# Mutating a nanobody against an NRDE family protein

The target is an NRDE family protein from Gammaproteobacteria.

Target sequence: MCLILFAHQVNNQYPLVVAANRDEFHQRPTDASHYWLEHPQVLAGRDRQAGGSWMGVNRSGHFAAVTNSRDPEQTKAAERSRGELVLGYLQGDLSAQQYLDQLSLRAGAYAGFNLLLGDREDLWYVSNSGPSSEQSPRRLTPGIYGLSNASLDTPWPKVQRGKQVMAELLQHPLDHSALATAVDSRQLASKNQLDLQAMNTEMDQLLSAQFIVGDTYGTRATTTCWQTSAGKFHWKERSFDARGDLIEVVEKEV

Starting nanobody, numbered sequentially along the chain: DVQLVESGGGLVQPGGSLRLSCAASGFTFSRYLMGWFRQAPGKEREFIGAILPGSSSAFYAVSVKGRFTISRDNSKNTLYLQMNSLRPEDTAVYYCAALSLSDDDDEPYLYWGQGTLVTVSS

Predicted complex (target, then binder):
């Protein structure tokens, strides 16, 4: 997962609203969102190579998503896949806080991540990257947030655009097509809009678009989701080819 | 160990051409965004261009667009920079770099090469 825009308790009719893009190699074997046979309560896409997922919901009203957190200090391979973090929460019966307590004992086994865990009432954020004082789980307050491959609300151009669009959309009844516009820009950021990075920011310019089009790597899925006050999820996933053209749609209510 | 080794630098007259190579080892080359940078004496490092893991998706700095071409051969773990219509202001040490795109947790985020000198002089 490379970009997640979300609103927590901003609109009383929609306690959680999400628009997200997964960027990945086109040849990486992936299943579109479905109910998992071995976990029939879980609706998520499946990474067939690692076996886990990047984002999903369950029939108990839980939500989870993970992004990579880029950490230049990370110099060795991780023992465990970050995709298991999403599935582990959604398939089990632990509360978010119980899950996070157990995760704290093994967070060092993963490469850098940002993790979102939600239920009907709360949304939790945790990262295993950055200073240890910033790695504690946080129960998020009501607000509009953006998350990519840094920390929560790092003000990258793609994050700032998505938050502005989300704020406007929340003033109206939701629909999936409108919500997808929060993450649909193919426009690259200028040099002046990018954060300084080890690679002088211009190399990241190819990754600065919300929606990436490339012949071997790009945005493979856009997912829009919201939860109603009754706890029901509305979920739509659009899958794209290497030209950025729509090839598959999955729409579910959970 | 990870290595990025640039080669193909040298002395060339204005208007000439050079092709640089960057040989990569010790990591999964095909999962990396690959790029070229240069640094002239006394100046900050300048971005030249980058190429996505595919062989056709490249981006160039305005100063080199139309004159330089980036390509990669994932089967040989090699990045290339074809430099045409060279100018004295292109004189610099040229570096390749690799930035991880993989969701796999096996690979470090970032690597740099050691550089190759290009001198464009009349």

All structures and binding outcomes here come from computation rather than experiment.

## 1. Position 56

The nanobody's serine 56, which hydrogen-bonds to target Asp215 from CDR2, is mutated to aspartate. Computed binding stays about the same, and the starting design remains the parent, the best design so far. Asp56 keeps no stable contact, while new contacts appear elsewhere and may offset the lost bond.

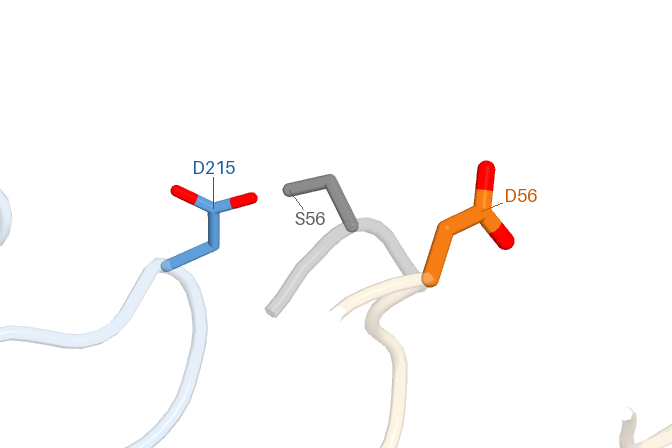
Serine 56 (gray) to aspartate (orange), with target Asp215 in blue. Dashes in these pictures mark polar contacts in a single prediction; the discussion ignores those that don't recur across predictions.

## 2. Positions 99 and 109

This mutant changes leucine 99 to glutamine and tyrosine 109 to asparagine, both in CDR3. Leu99 rests against target Met203, and Tyr109 against target Arg70 and Pro72. The mutant ranks level with the parent and is set aside. Gln99 reaches both Met203 and Arg70, whereas Asn109 only grazes target Gln74. The mutations may be individually neutral or may cancel.

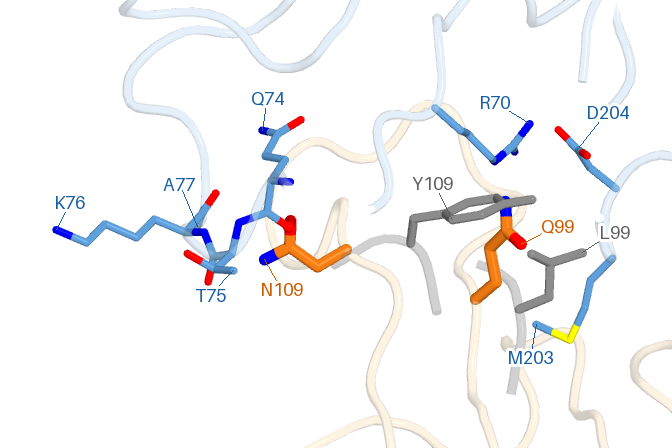
Leucine 99 to glutamine and tyrosine 109 to asparagine, with target residues including Arg70, Gln74 and Met203.

## 3. Positions 99 and 108

Leucine 99 goes to arginine and proline 108 to glutamate in CDR3. The leucine contacts target Met203, and the proline brushes target Thr75. The pair is predicted to strengthen binding, giving a new parent.

Arg99 forms a salt bridge with target Asp204, despite lying near the target's positive Arg70. Glu108 has no consistent partner, and binder Asp105 loses two hydrogen bonds. The salt bridge is a plausible source of the gain, though neither mutation is tested alone.

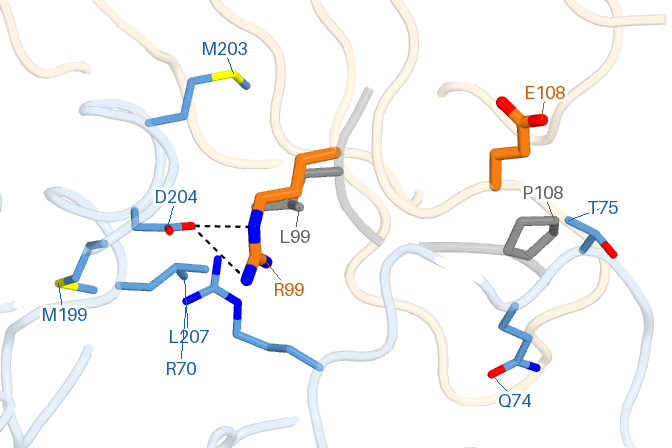
Leucine 99 to arginine and proline 108 to glutamate, with target residues including Arg70, Thr75 and Asp204.

## 4. Positions 99 and 103

Here arginine 99 changes to asparagine and aspartate 103 to glycine. Arg99 pairs with target Asp204. Asp103, also in CDR3, sits near target Glu24, hydrogen-bonds to target Asn68, and holds target Arg82 through a salt bridge and a backbone hydrogen bond.

Computed binding goes down sharply, so the parent stays. The mutant cannot be placed reliably on the target. Removing two salt bridges could explain this, as could a loop loosened by glycine.

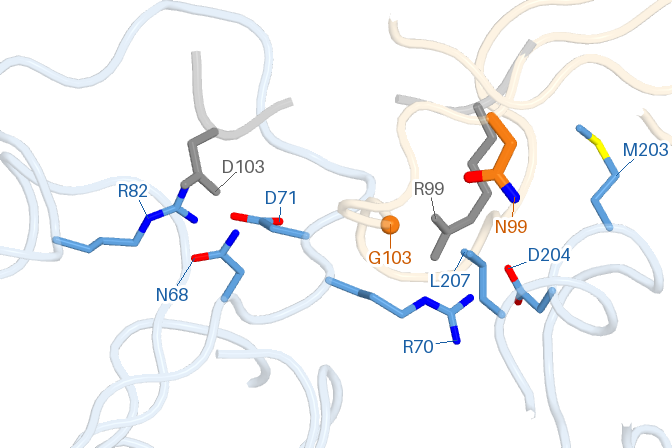
Arginine 99 to asparagine and aspartate 103 to glycine, overlaid on the parent's pose, with target residues including Asn68, Arg82 and Asp204.

## 5. Positions 31, 55 and 103

Three mutations come together: arginine 31 to tyrosine, serine 55 to aspartate and aspartate 103 to glycine. Arg31 in CDR1 lies against target Phe25, near target Arg28. The backbone of Ser55 in CDR2 bonds to target Asp215, and Asp103 engages target Asn68 and Arg82.

This mutant ranks far worse and is dropped. It has no dependable pose. Gly103 is a suspect because it recurs from the previous mutant, but Asp55 might also repel Asp215.

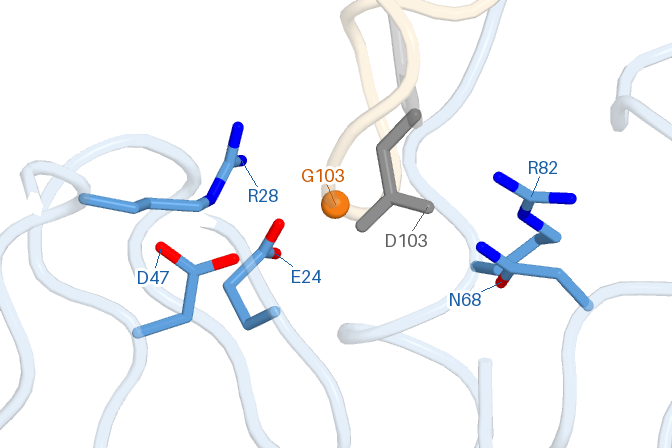
Aspartate 103 to glycine, with target Glu24, Arg28, Asp47, Asn68 and Arg82.

## 6. Position 31

Arginine 31 to tyrosine is now made alone, replacing a side chain that touches target Phe25 and approaches target Arg28. The mutant is predicted to bind better and becomes the parent. Tyr31 keeps the Phe25 contact without the positive charge, and its ring may suit that aromatic neighbour. The previous mutant's loss therefore probably involves its other mutations.

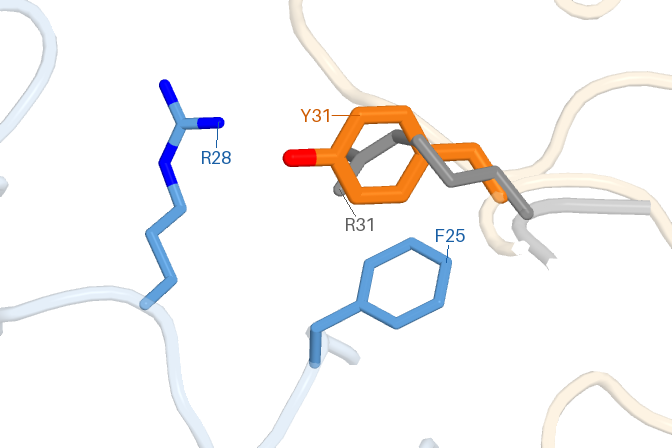
Arginine 31 to tyrosine, with target Phe25 and Arg28.

## 7. Position 103

Aspartate 103 is mutated to methionine. The aspartate bonds to target Asn68 and Arg82, close to the target's acidic Glu24 and Asp47. Predicted binding is much worse, and the parent is retained.

Met103 keeps the backbone bond to Arg82 but merely leans on Asn68, and binder Asp104 loses its hydrogen bond to target Gln49. The aspartate's polar interactions apparently outweigh any repulsion from nearby acids.

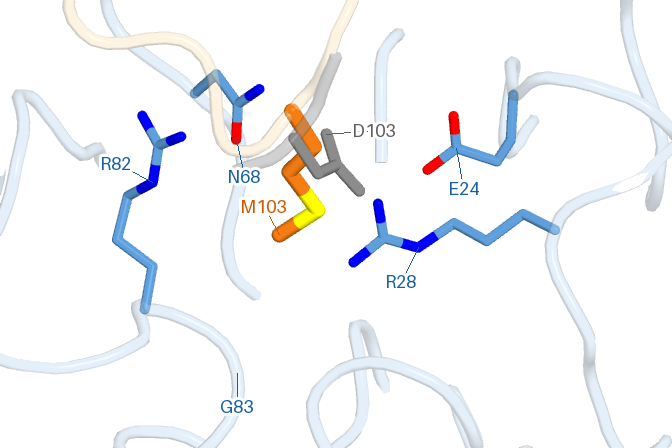
Aspartate 103 to methionine, with target residues including Glu24, Asn68 and Arg82.

## 8. Positions 57, 105 and 109

Serine 57, aspartate 105 and tyrosine 109 each change to asparagine. Ser57 in CDR2 skims target Leu206, Val213 and Gly214. In CDR3, Asp105 has marginal contact with target Arg82, and Tyr109 sits against target Pro72. Computed binding goes up, and all three mutations carry forward.

Asn57 hydrogen-bonds to the backbone of Val213, perhaps because its amide reaches farther than serine's hydroxyl. Asn105 and Asn109 meet the target only lightly. The new bond could explain the gain, but the contributions cannot be separated.

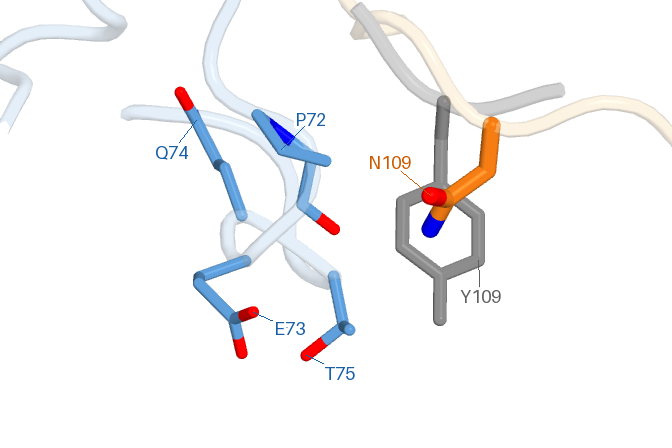
Tyrosine 109 to asparagine, with target Pro72, Glu73, Gln74 and Thr75.

## 9. Positions 54 and 108

The mutations are glycine 54 to histidine and glutamate 108 to tyrosine. Gly54 in CDR2 bonds through its backbone to target Thr216. In this parent, Glu108 contacts target Asp71 and forms a salt bridge with target Arg70. Together they are predicted to weaken binding greatly, and neither is kept.

His54 and Tyr108 still touch Thr216 and Arg70 respectively, but those polar bonds are gone. Binder Ser55 and Ser56 also lose their bonds to target Asp215. Crowding in CDR2 and the missing charge pair may both contribute.

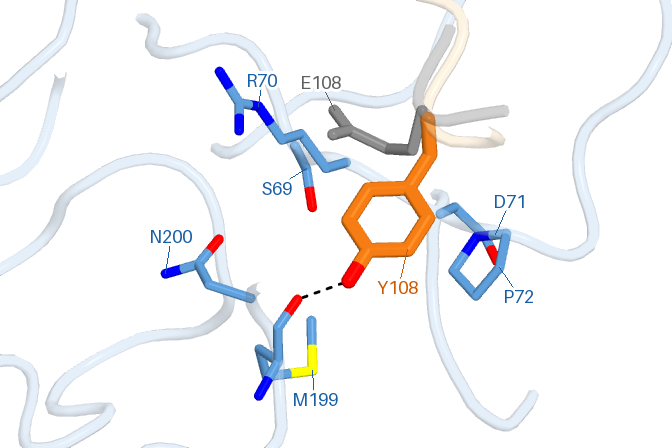
Glutamate 108 to tyrosine, with target residues including Arg70, Asp71 and Pro72.

## 10. Positions 99 and 104

This mutant takes arginine 99 to proline and aspartate 104 to serine. Arg99 bridges to target Asp204, while Asp104 in CDR3 pairs with target Arg28 and hydrogen-bonds to target Gln49. It ranks far worse than the parent and is discarded. No trustworthy pose emerges. Two charge pairs are removed, and proline may also distort the loop.

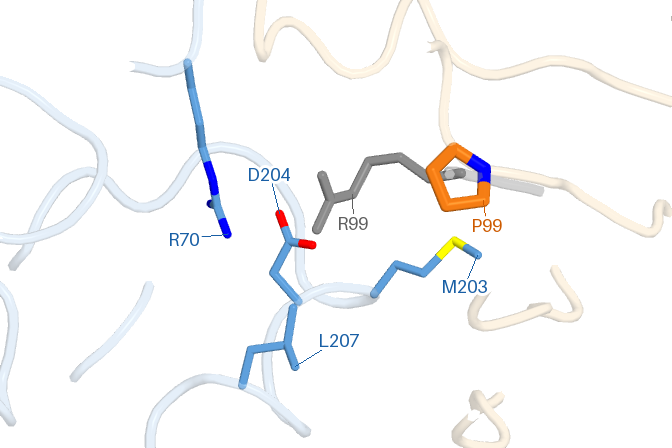
Arginine 99 to proline, overlaid on the parent's pose, with target Arg70, Met203, Asp204 and Leu207.

## 11. Positions 57 and 101

Asparagine 57 goes to glycine and leucine 101 to asparagine. Asn57 bonds to the target backbone at Val213, and Leu101 in CDR3 nestles among target Phe25, Leu207 and Tyr217. Computed binding falls steeply, leaving the parent in place. The mutant's position on the target is uncertain. A polar amide probably suits leucine's hydrophobic patch poorly, and glycine cannot replace Asn57's side-chain bond.

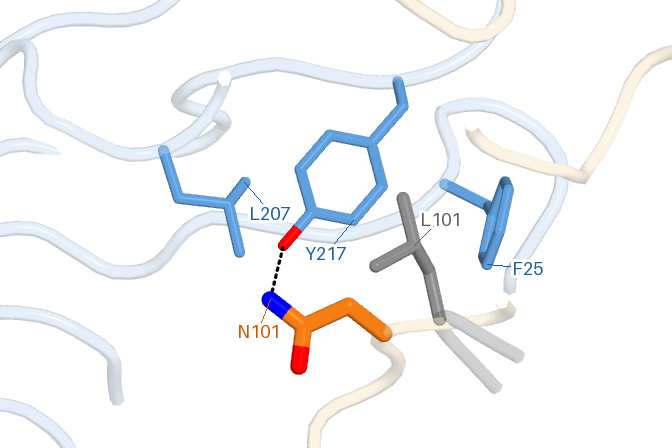
Leucine 101 to asparagine, with target Phe25, Leu207 and Tyr217.

## 12. Positions 58 and 105

Alanine 58 in CDR2 changes to serine, and asparagine 105 returns to aspartate. The old residues make only glancing contact, with target Leu206 and Ala77 respectively. The mutant ranks better and takes over as parent. Ser58 still just brushes Leu206, and Asp105 finds no lasting partner, so the contacts do not explain the gain.

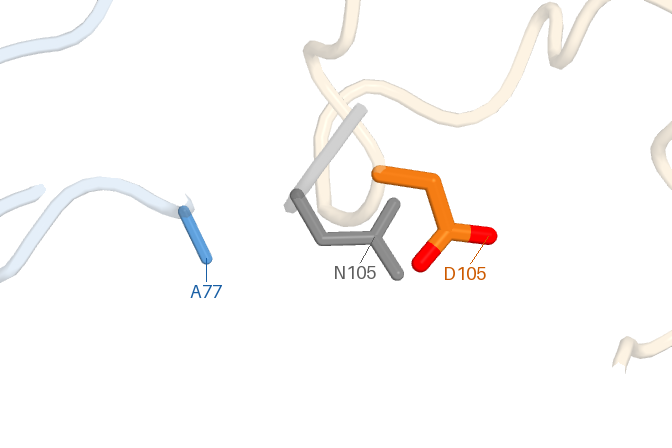
Asparagine 105 to aspartate, with target Ala77.

## 13. Positions 103 and 108

Aspartate 103 to methionine is combined with glutamate 108 to proline. Asp103 bonds to target Asn68 and Arg82, and Glu108 lies along target Arg70, Asp71 and Pro72. The mutant is predicted to bind far worse and is not adopted.

The pose shifts, with Met103 against target Met1, Cys2, Thr67 and Asn68, and Pro108 against target Gln74 through Lys76. These new contacts apparently cannot make up for the lost Arg82 salt bridge, and binder Asp104 again lets go of target Gln49. Methionine is already costly alone in mutant 7, so proline's share is unclear.

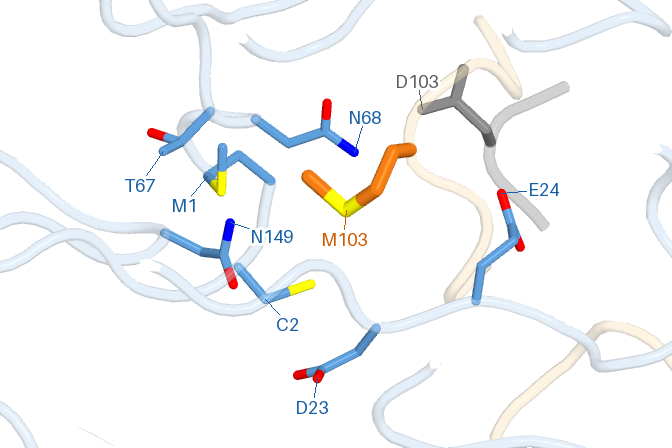
Aspartate 103 to methionine, with target residues including Met1, Cys2, Thr67 and Asn68.

## 14. Positions 55 and 102

Serine 55 is mutated to lysine and serine 102 to proline. The Ser55 backbone bonds to target Asp215, while Ser102 in CDR3 grazes target Phe25. Computed binding goes down, and the parent stands.

Lys55 preserves the backbone bond, and Pro102 gains contacts with target Arg70, Leu207 and Tyr217. However, binder Asp103 loses its bond to target Asn68, and binder Pro53 leaves Phe25. A rigid residue at 102 may misalign its neighbour, although a cost from lysine cannot be excluded.

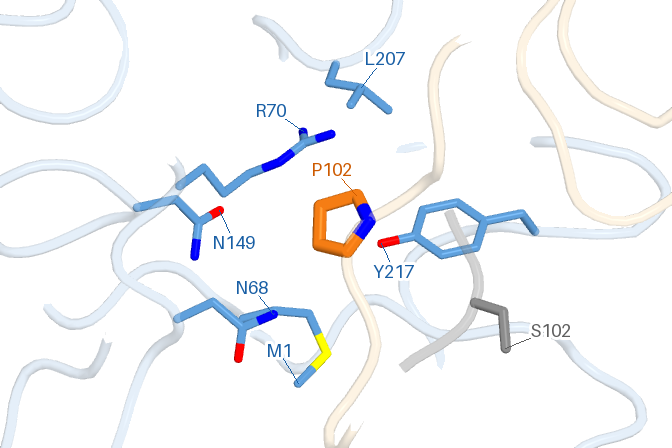
Serine 102 to proline, with the parent overlaid on the mutant's pose and target residues including Asn68, Arg70, Leu207 and Tyr217.

## 15. Position 31

Tyrosine 31, which rests on target Phe25, is changed back to arginine. This is predicted to weaken binding, so tyrosine stays. Arg31 also touches Phe25, and binder Asp103 now lies near the like charge of target Glu24. The result agrees with mutant 6 and suggests that an aromatic ring is the better partner for Phe25.

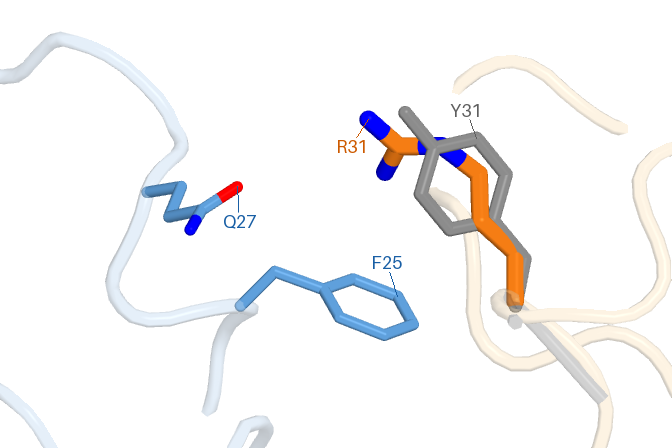
Tyrosine 31 to arginine, with target Phe25 and Gln27.

## The final design

Mutant 12 is the best overall and is predicted to bind far better than the start, with moderate confidence in its modelled interface. It carries arginine 31 to tyrosine, serine 57 to asparagine, alanine 58 to serine, leucine 99 to arginine, proline 108 to glutamate and tyrosine 109 to asparagine.

Final sequence: DVQLVESGGGLVQPGGSLRLSCAASGFTFSYYLMGWFRQAPGKEREFIGAILPGSSNSFYAVSVKGRFTISRDNSKNTLYLQMNSLRPEDTAVYYCAARSLSDDDDEENLYWGQGTLVTVSS

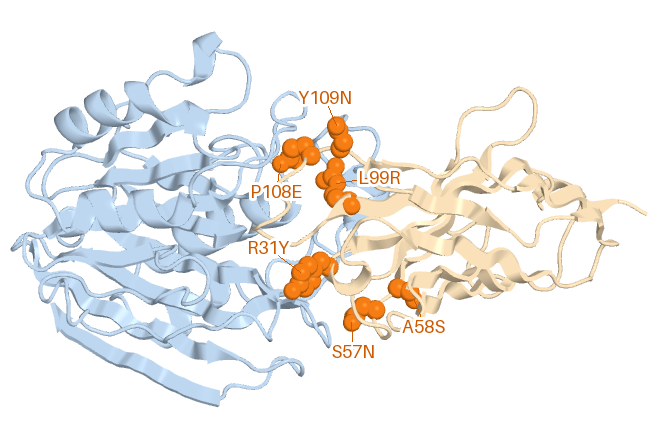
The final complex, with the target pale blue, the nanobody pale orange and the side chains that differ from the start as orange spheres.

## What this target wants

The predictions favor hydrophobic contact in two areas. Binder Tyr31, Pro53 and Leu101 gather around target Phe25, with tyrosine preferred over arginine at 31 in both direct comparisons. Binder Leu33, Phe37, Phe47 and Leu110 cover target Met203, and binder Leu52 and Phe59 cover target Leu206, though no mutant tests these six.

In CDR3 they favor charged side chains: Arg99 for target Asp204, Asp103 for target Asn68 and Arg82, Asp104 for target Arg28, and Glu108 beside target Arg70. Only Asp103 is supported by a single mutation. In CDR2 the favored design hydrogen-bonds through Gly54, Ser55 and Asn57 to the target loop from Val213 to Thr216.

The predictions argue against methionine at binder position 103, even when it adds contacts. Less directly, the combined mutants argue against removing CDR3's salt bridges, making 101 polar, adding bulk at 54, or placing proline at 99 or 102.